Interviewer: What is the target, and where does the binder sit?

Designer: It is an IrrE N-terminal-like domain-containing protein from Clostridium, possibly just one domain of it. A 66-residue minibinder lies across several of its helices and an adjoining stretch of strand and loop. All structures and binding effects here are computed predictions, not experimental findings.

Interviewer: The target sequence is: MNKYEKLISEAQKQRIEVIEINLGTDKPCGKCIDNMIFINSRINIKDKYCILAEELGHYHLTVGNITNQSKIENRKQECIARRWSNRKLVRILDIIRAHEAGTRNRYELAEFIGVSESFLDECINYYKAKYGTCFTIDNYTVYFEPTLGIVKMF

The starting binder is: MKSLKELLNNVEFRYELYEYLEPSIKKFVEYMKKKGIVDEDESSEYLVDEIMFSVEDMIEEYLRRR

Computed backbone of the complex, before any changes:
């Protein structure tokens, strides 16, 4: 089962119906309405995976979360949902594993992790906000500025 | 004789720890729902994710201390 199918299965366990439908555009887009998530059927599987995670974030803030019964500004809800999806799909350690697998650039990194390049850029911005200019573990340092860089010290 | 900090500062050890913890935390969340302490309307998968994120944050804070 690929990552997208696994995420659909996770949604179904929460009684969320995922519906792929032609939304009339080639743009990555989706919509969460009640317990249904609509995903544009015209986009590739990596974009579907990223969009589904974003819509699950929206679901947790609106339908499946008590705080969404109150007035929360739509932009704040989108920001929170996006950050949740970024962390759910791309863990900081996944970036290190992708580097160790021999990825040489942002495209290869996104391909290895299984997300779109734009989604990976969002994840990098999330981790920069969380950790600052770099994150260290083991003998690795992940730099988020000026561009994503991974340095391994021997 | 590696210390706990050395073990937690290892990428593969952390991955294995998270893989071990996640299903156990899921079982605990389901148990707490059955006891009525956790609302049955709460998403179990969401709660597990949030707890796992909290564990990650706590480990990283622990490693930053002295």
């Amino acid at each position: 089962m690929n990552k997208y199918e696994k995420l659909i299965s996770e949604a179904q366990k929460q009684r969320i119906e995922v519906i792929e439908i032609n939304l009339g555009t080639d743009k990555p887009c989706g919509k969460c309405i009640d317990n249904m998530i609509f995903i544009n059927s015209r986009i590739n599987i990596k974009d579907k995976y990223c969009i589904l995670a974003e819509e699950l974030g929206h679901y947790h803030l609106t339908v499946g979360n008590i705080t969404n019964q109150s007035k929360i500004e739509n932009r704040k809800q989108e920001c929170i949902a996006r950050r949740w999806s970024n962390r759910k799909l791309v863990r900081i350690l996944d970036i290190i594993r992708a580097h160790e697998a021999g990825t040489r650039n942002r495209y290869e990194l996104a391909e290895f992790i299984g997300v779109s390049e734009s989604f990976l850029d969002e994840c990098i911005n999330y981790y920069k906000a969380k950790y600052g200019t770099c994150f260290t573990i083991d003998n690795y340092t992940v730099y988020f500025e000026p561009t994503l860089g991974i340095v391994k010290m021997f | 004789m590696k210390s706990l900090k050395e073990l937690l500062n290892n990428v593969e050890f952390r991955y294995e720890l998270y893989e071990y913890l996640e299903p156990s935390i899921k079982k605990f969340v389901e148990y707490m729902k059955k006891k009525g302490i956790v609302d049955e309307d709460e998403s179990s998968e969401y709660l597990v994710d949030e707890i796992m994120f909290s564990v990650e944050d706590m480990i990283e804070e622990y490693l930053r201390r002295r």

Does R14L, in binder helix 2, weaken the predicted interaction? The arginine rests against target I137.

Designer: No, the modelled interaction tightens, and this mutant becomes the current lead. Leucine touches both target L93 and I137, a hydrophobic pair that probably suits it better than a charged side chain.

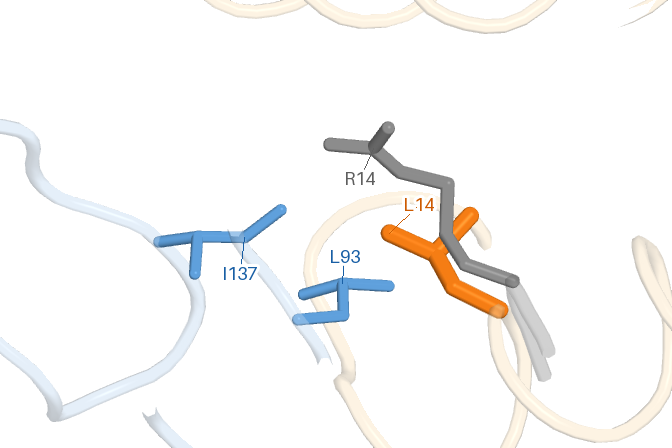
R14L beside target L93 and I137, with the old side chain gray, the new one orange and target residues blue. Here and below, any dashes link polar atoms that lie close in one sampled model; the description keeps to bonds found in a majority of the models.

Interviewer: In the same helix, Y15 touches target L93 and R97 and hydrogen-bonds to E100 and the R97 backbone. Does Y15R weaken or strengthen predicted binding?

Designer: Neither; it's steady, so tyrosine stays. Arginine forms a salt bridge with target E100 but sits near positive R97 and leaves L93. Those effects may cancel.

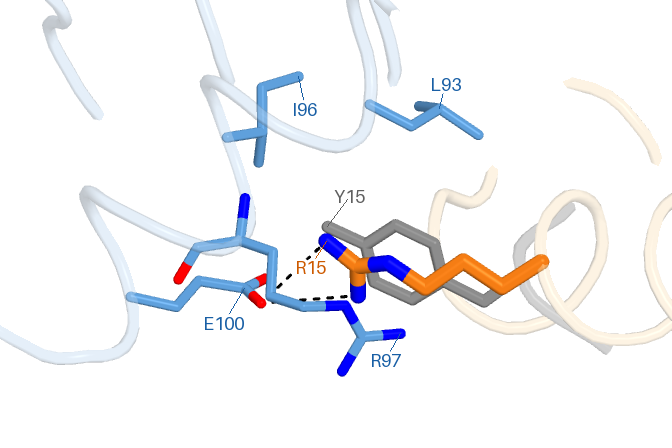
Y15R with target L93, I96, R97 and E100.

Interviewer: E56, in binder helix 3, forms salt bridges with target R87 and R91. What does E56L do to computed affinity?

Designer: It lowers it, and the change is dropped. Leucine only grazes target I92, apparently a poor exchange for pairing with two arginines.

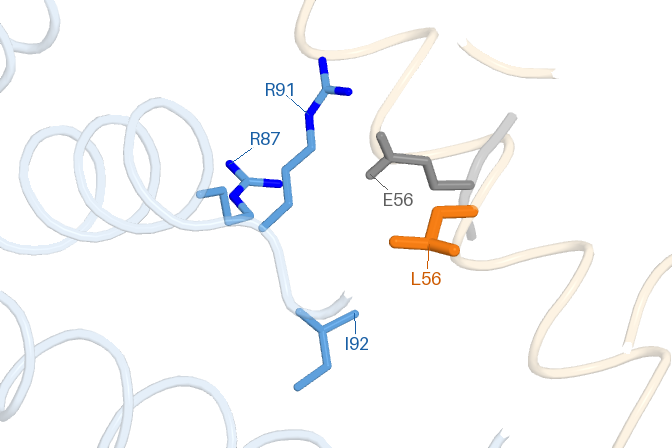
E56L with target R87, R91 and I92.

Interviewer: Back at binder Y15, which lies against target L93 and R97, does Y15M weaken the modelled interaction?

Designer: No, it is essentially unaffected, and the current lead stands. Methionine keeps both packing contacts without tyrosine's hydrogen bonds, suggesting those bonds add little.

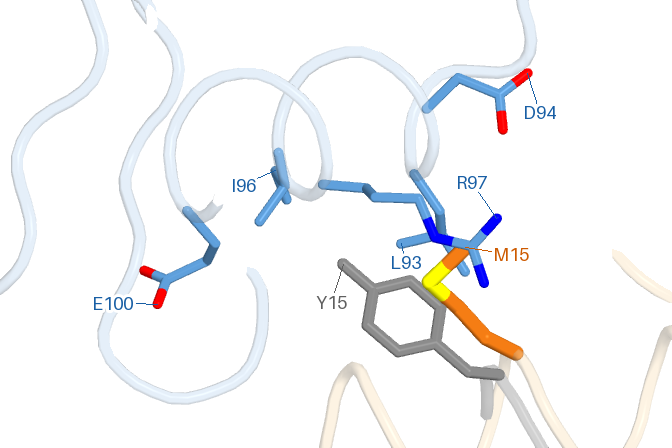
Y15M with target L93, D94, R97 and E100.

Interviewer: In binder helix 3, E45 touches target Q14, E56 pairs with target R87 and R91, and L63 meets target I137. Does E45F/E56I/L63T weaken or strengthen predicted binding?

Designer: It weakens it greatly, so none is kept. Phenylalanine nestles among target L7, E10, Q14, L56, H60 and K88, but isoleucine loses the salt bridges and threonine makes no lasting contact. Those losses may outweigh the new packing, though the three effects cannot be separated.

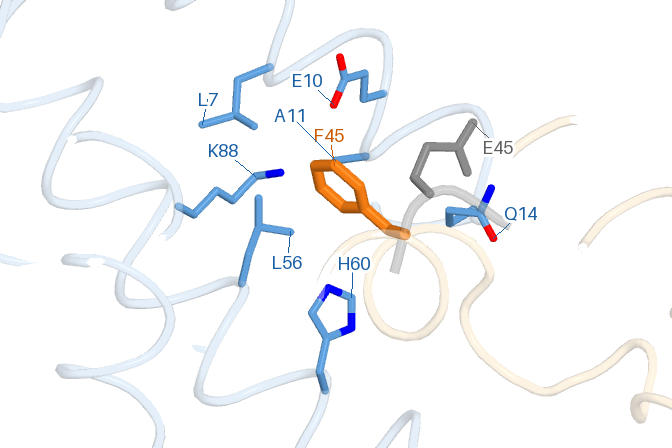
E45F with target L7, E10, Q14, L56, H60 and K88.

Interviewer: D57, also in helix 3, forms salt bridges with target R87 and K130. What does D57A do to affinity?

Designer: Predicted affinity falls sharply, and aspartate stays. Alanine merely brushes target K130, which suggests that this positive patch needs an acidic partner.

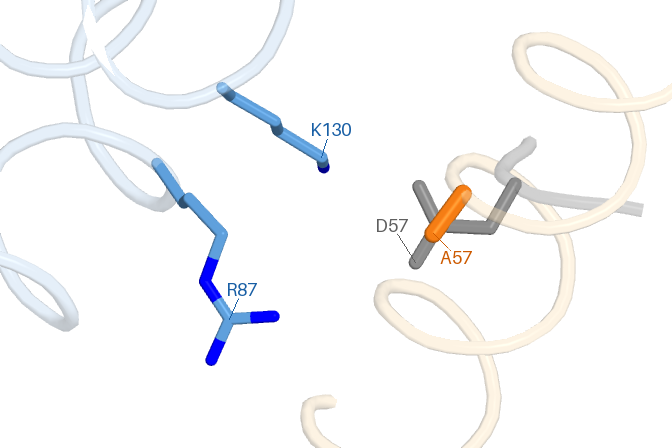
D57A with target R87 and K130.

Interviewer: Does E45M weaken the predicted interaction? The binder's glutamate leans on target Q14.

Designer: No, the modelled interaction tightens, and E45M joins R14L in the current lead. Methionine reaches target E10, L56, H60 and W84, while its backbone hydrogen-bonds to Q14. A flexible, nonpolar chain probably fills this partly hydrophobic pocket better, and it removes a negative charge near target E10.

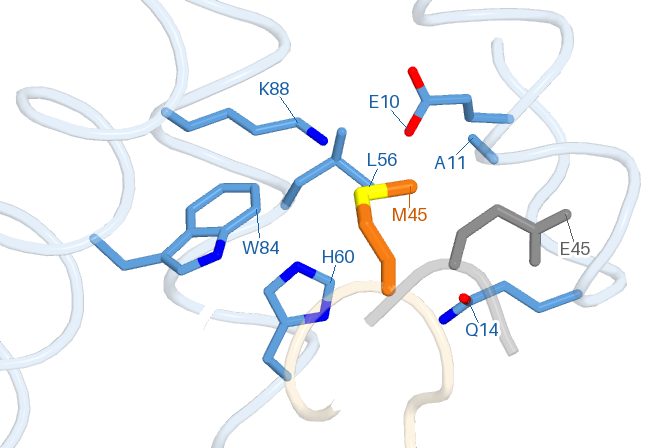
E45M with target E10, Q14, L56, H60 and W84.

Interviewer: F53, midway along helix 3, lies against target R87 and R91, with a backbone hydrogen bond to R87. Does F53Q weaken or strengthen binding?

Designer: It is predicted to weaken it greatly, so it is discarded. Glutamine retains only the packing against target R87. The aromatic ring likely covers the long arginine side chains in a way a smaller, polar group cannot.

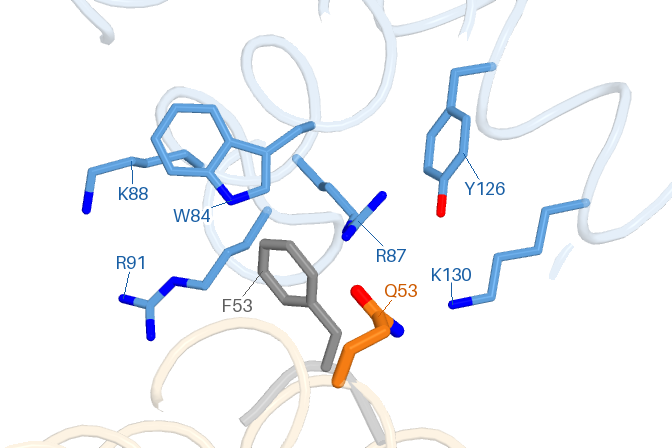
F53Q with target W84, R87, K88 and R91.

Interviewer: In the current lead, binder Y15 touches just target R97. What does Y15E do to computed affinity?

Designer: Nothing meaningful, and it isn't adopted. Glutamate forms salt bridges with target R91 and R97 and touches L93, but the target's nearby D94 may offset that through repulsion.

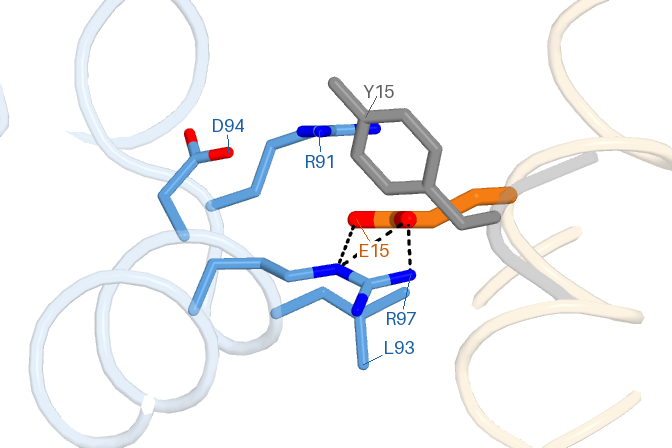
Y15E with target R91, L93, D94 and R97.

Interviewer: Binder loop residue N9 hydrogen-bonds to the backbone of target D138. In helix 3, E50 grazes target W84 and L63 touches target I137. Does N9Q/E50D/L63Y weaken the interaction?

Designer: Yes, by a large predicted margin, so the current lead stays. Glutamine makes a backbone-to-backbone bond with target D138, aspartate hydrogen-bonds to target H60, and tyrosine still meets target I137. Contacts elsewhere are both gained and lost, and they don't readily explain so large a drop.

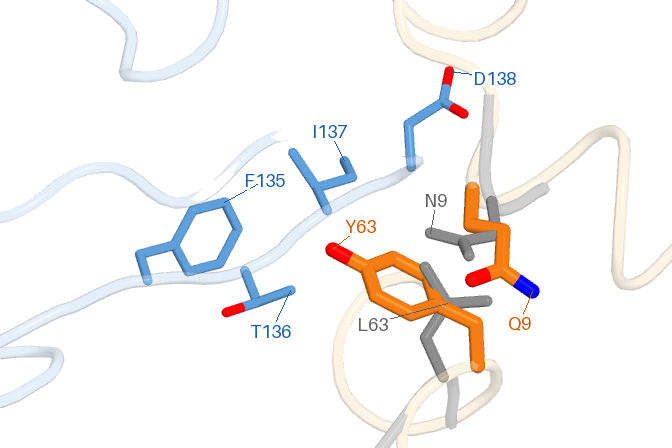
N9Q and L63Y with target F135, T136, I137 and D138.

Interviewer: N9V alone replaces that asparagine bonded to target D138. Does it weaken or strengthen predicted binding?

Designer: It weakens it, and asparagine remains. Valine touches target D138, but its side chain cannot hydrogen-bond, and binder V11 loses its backbone bond to the same residue. Losing these polar links probably loosens the loop's hold.

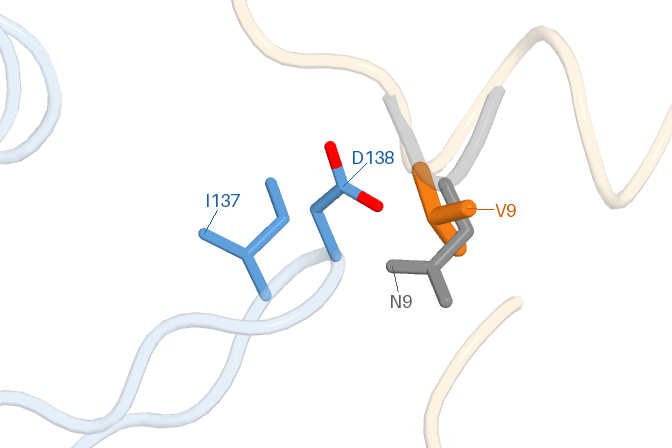
N9V with target I137 and D138.

Interviewer: D39, in the binder loop before helix 3, hydrogen-bonds to target N65. What does D39L do to affinity?

Designer: Computed affinity drops, so we keep aspartate. Leucine finds no stable partner, and binder E42 loses some contact with target G64 and T67. The polar side chain may help keep the two loops aligned.

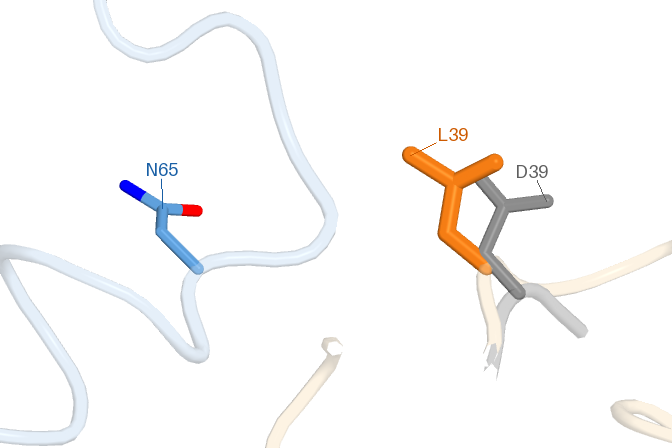
D39L with target N65.

Interviewer: In that binder loop, D41 skims target V63 and G64, while E42 lies along target G64 to I66 and hydrogen-bonds to N65, I66 and T67. Binder F53 rests on target R87 and R91. Does D41E/E42D/F53W weaken the predicted interaction?

Designer: No, the modelled interaction tightens, and all three enter the current lead. Binder E41 makes a backbone-to-backbone bond with target G64. Binder D42 keeps the hydrogen bonds and adds packing against target T67, while tryptophan spreads over target W84, R87 and K88. A closer loop fit and a broader ring could each help, but no single change can take the credit.

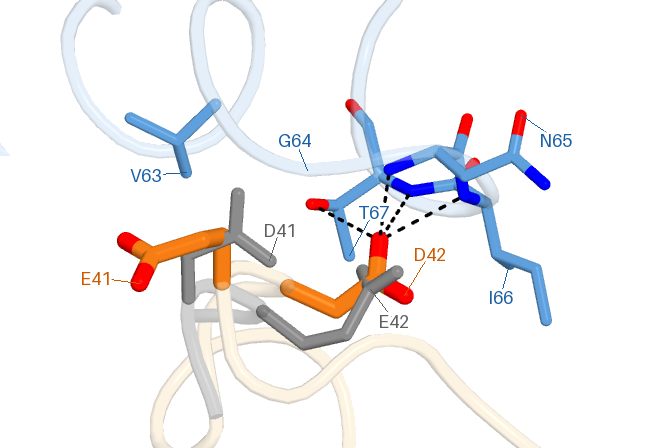
D41E and E42D with target V63, G64, N65, I66 and T67.

Interviewer: L47, early in helix 3, now touches target T67. Does L47Y weaken or strengthen binding?

Designer: The prediction is weaker binding, so leucine stays. Tyrosine has no sustained target contact, and binder V38 and D42 lose their packing against target I66 and G64, respectively. The bulkier ring may disturb the fit between the loops.

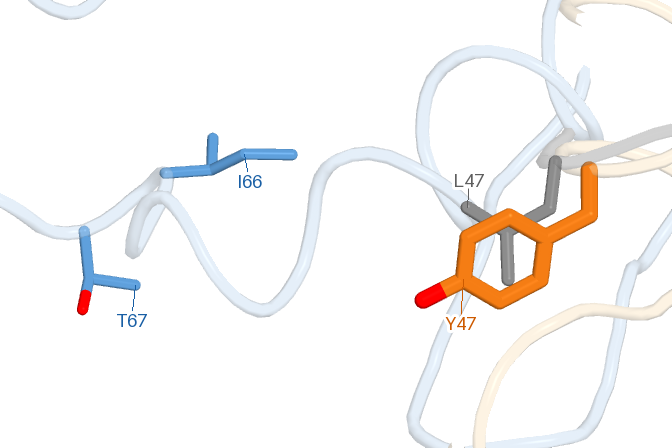
L47Y with target I66 and T67.

Interviewer: Binder D42 holds the target loop from G64 to T67. In helix 3, S44 touches target Q14, and D49 hydrogen-bonds to target W84 and forms a salt bridge with K88. What does D42E/S44A/D49N do to affinity?

Designer: It lowers predicted affinity steeply, and none is retained. The binder shifts position, with neither glutamate nor alanine holding a target contact. Asparagine still touches and hydrogen-bonds to target K88, but the charge pairing is gone. Glutamate at 42 engaged the loop in earlier leads, so its detachment here probably depends on the surrounding changes.

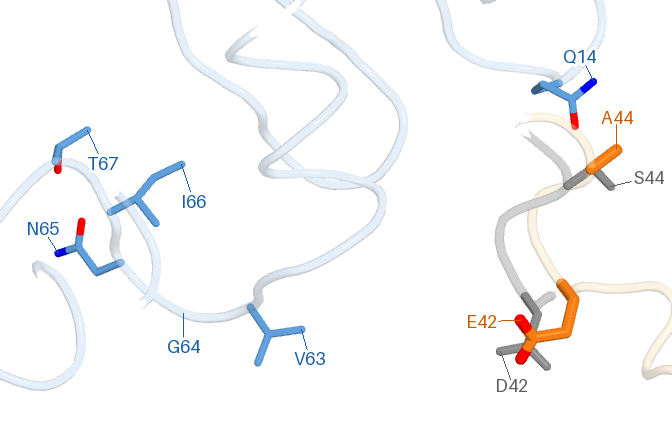
D42E and S44A with target Q14 and the loop from V63 to T67.

Interviewer: Binder Y15 now lies against target L93 and R97 and hydrogen-bonds to L93 and D94. Does Y15F weaken the modelled interaction?

Designer: No, it is essentially unaffected, and the current lead is unchanged. Phenylalanine touches target R91, L93 and R97 without those bonds, again suggesting that the hydroxyl is dispensable.

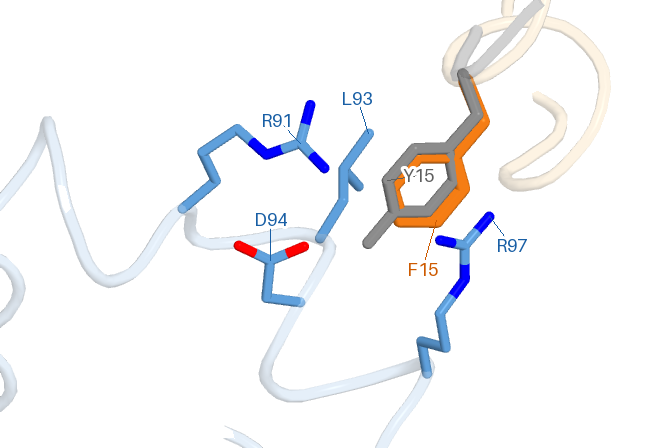
Y15F with target R91, L93, D94 and R97.

Interviewer: Does L47P, replacing the binder leucine against target T67, weaken or strengthen predicted binding?

Designer: It weakens it greatly and is dropped. Proline makes no lasting target contact, and binder D42 loses its bond to the backbone of target N65. Proline constrains the backbone and lacks an amide hydrogen, so it may distort this end of helix 3.

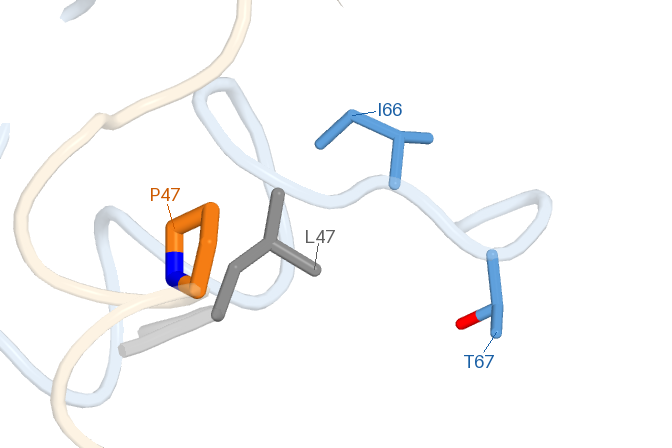
L47P with target I66 and T67.

Interviewer: Which design comes out best overall?

Designer: The one carrying R14L/D41E/E42D/E45M/F53W. It is predicted to bind far better than the start, and its interface is modelled with confidence. Its sequence is: MKSLKELLNNVEFLYELYEYLEPSIKKFVEYMKKKGIVDEEDSSMYLVDEIMWSVEDMIEEYLRRR

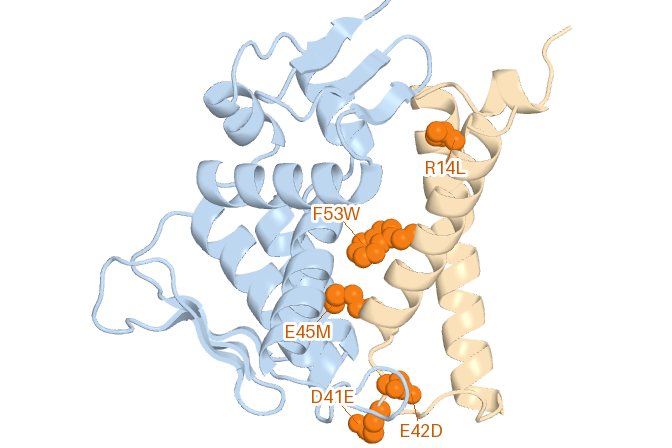
The whole final complex, with the target pale blue, the binder pale orange and side chains that differ from the start as orange spheres.

Interviewer: So what does this target want from a binder?

Designer: The predictions favor hydrophobic side chains at three binder positions: leucine at 14 against target L93 and I137, methionine at 45 beside target L56, H60 and W84, and an aromatic ring at 53 over target R87 and its neighbours. Tryptophan serves there in the best design, though it arrives with other changes.

They also favor acids at binder 56 and 57, facing the target's positive patch around R87 and K130. Binder D49 pairs with target K88, but its contribution is never isolated. The binder's loops appear to need hydrogen-bonding groups: asparagine at 9 for target D138, and aspartates at 39 and 42 near the target loop from G64 to T67. Leucine is preferred at binder 47, next to that loop.

The predictions argue against swapping those acids or polar loop residues for nonpolar ones, putting glutamine at 53, or placing tyrosine or proline at 47. Binder position 15 is tolerant: arginine, methionine, glutamate and phenylalanine all leave computed affinity about the same, even when they add salt bridges.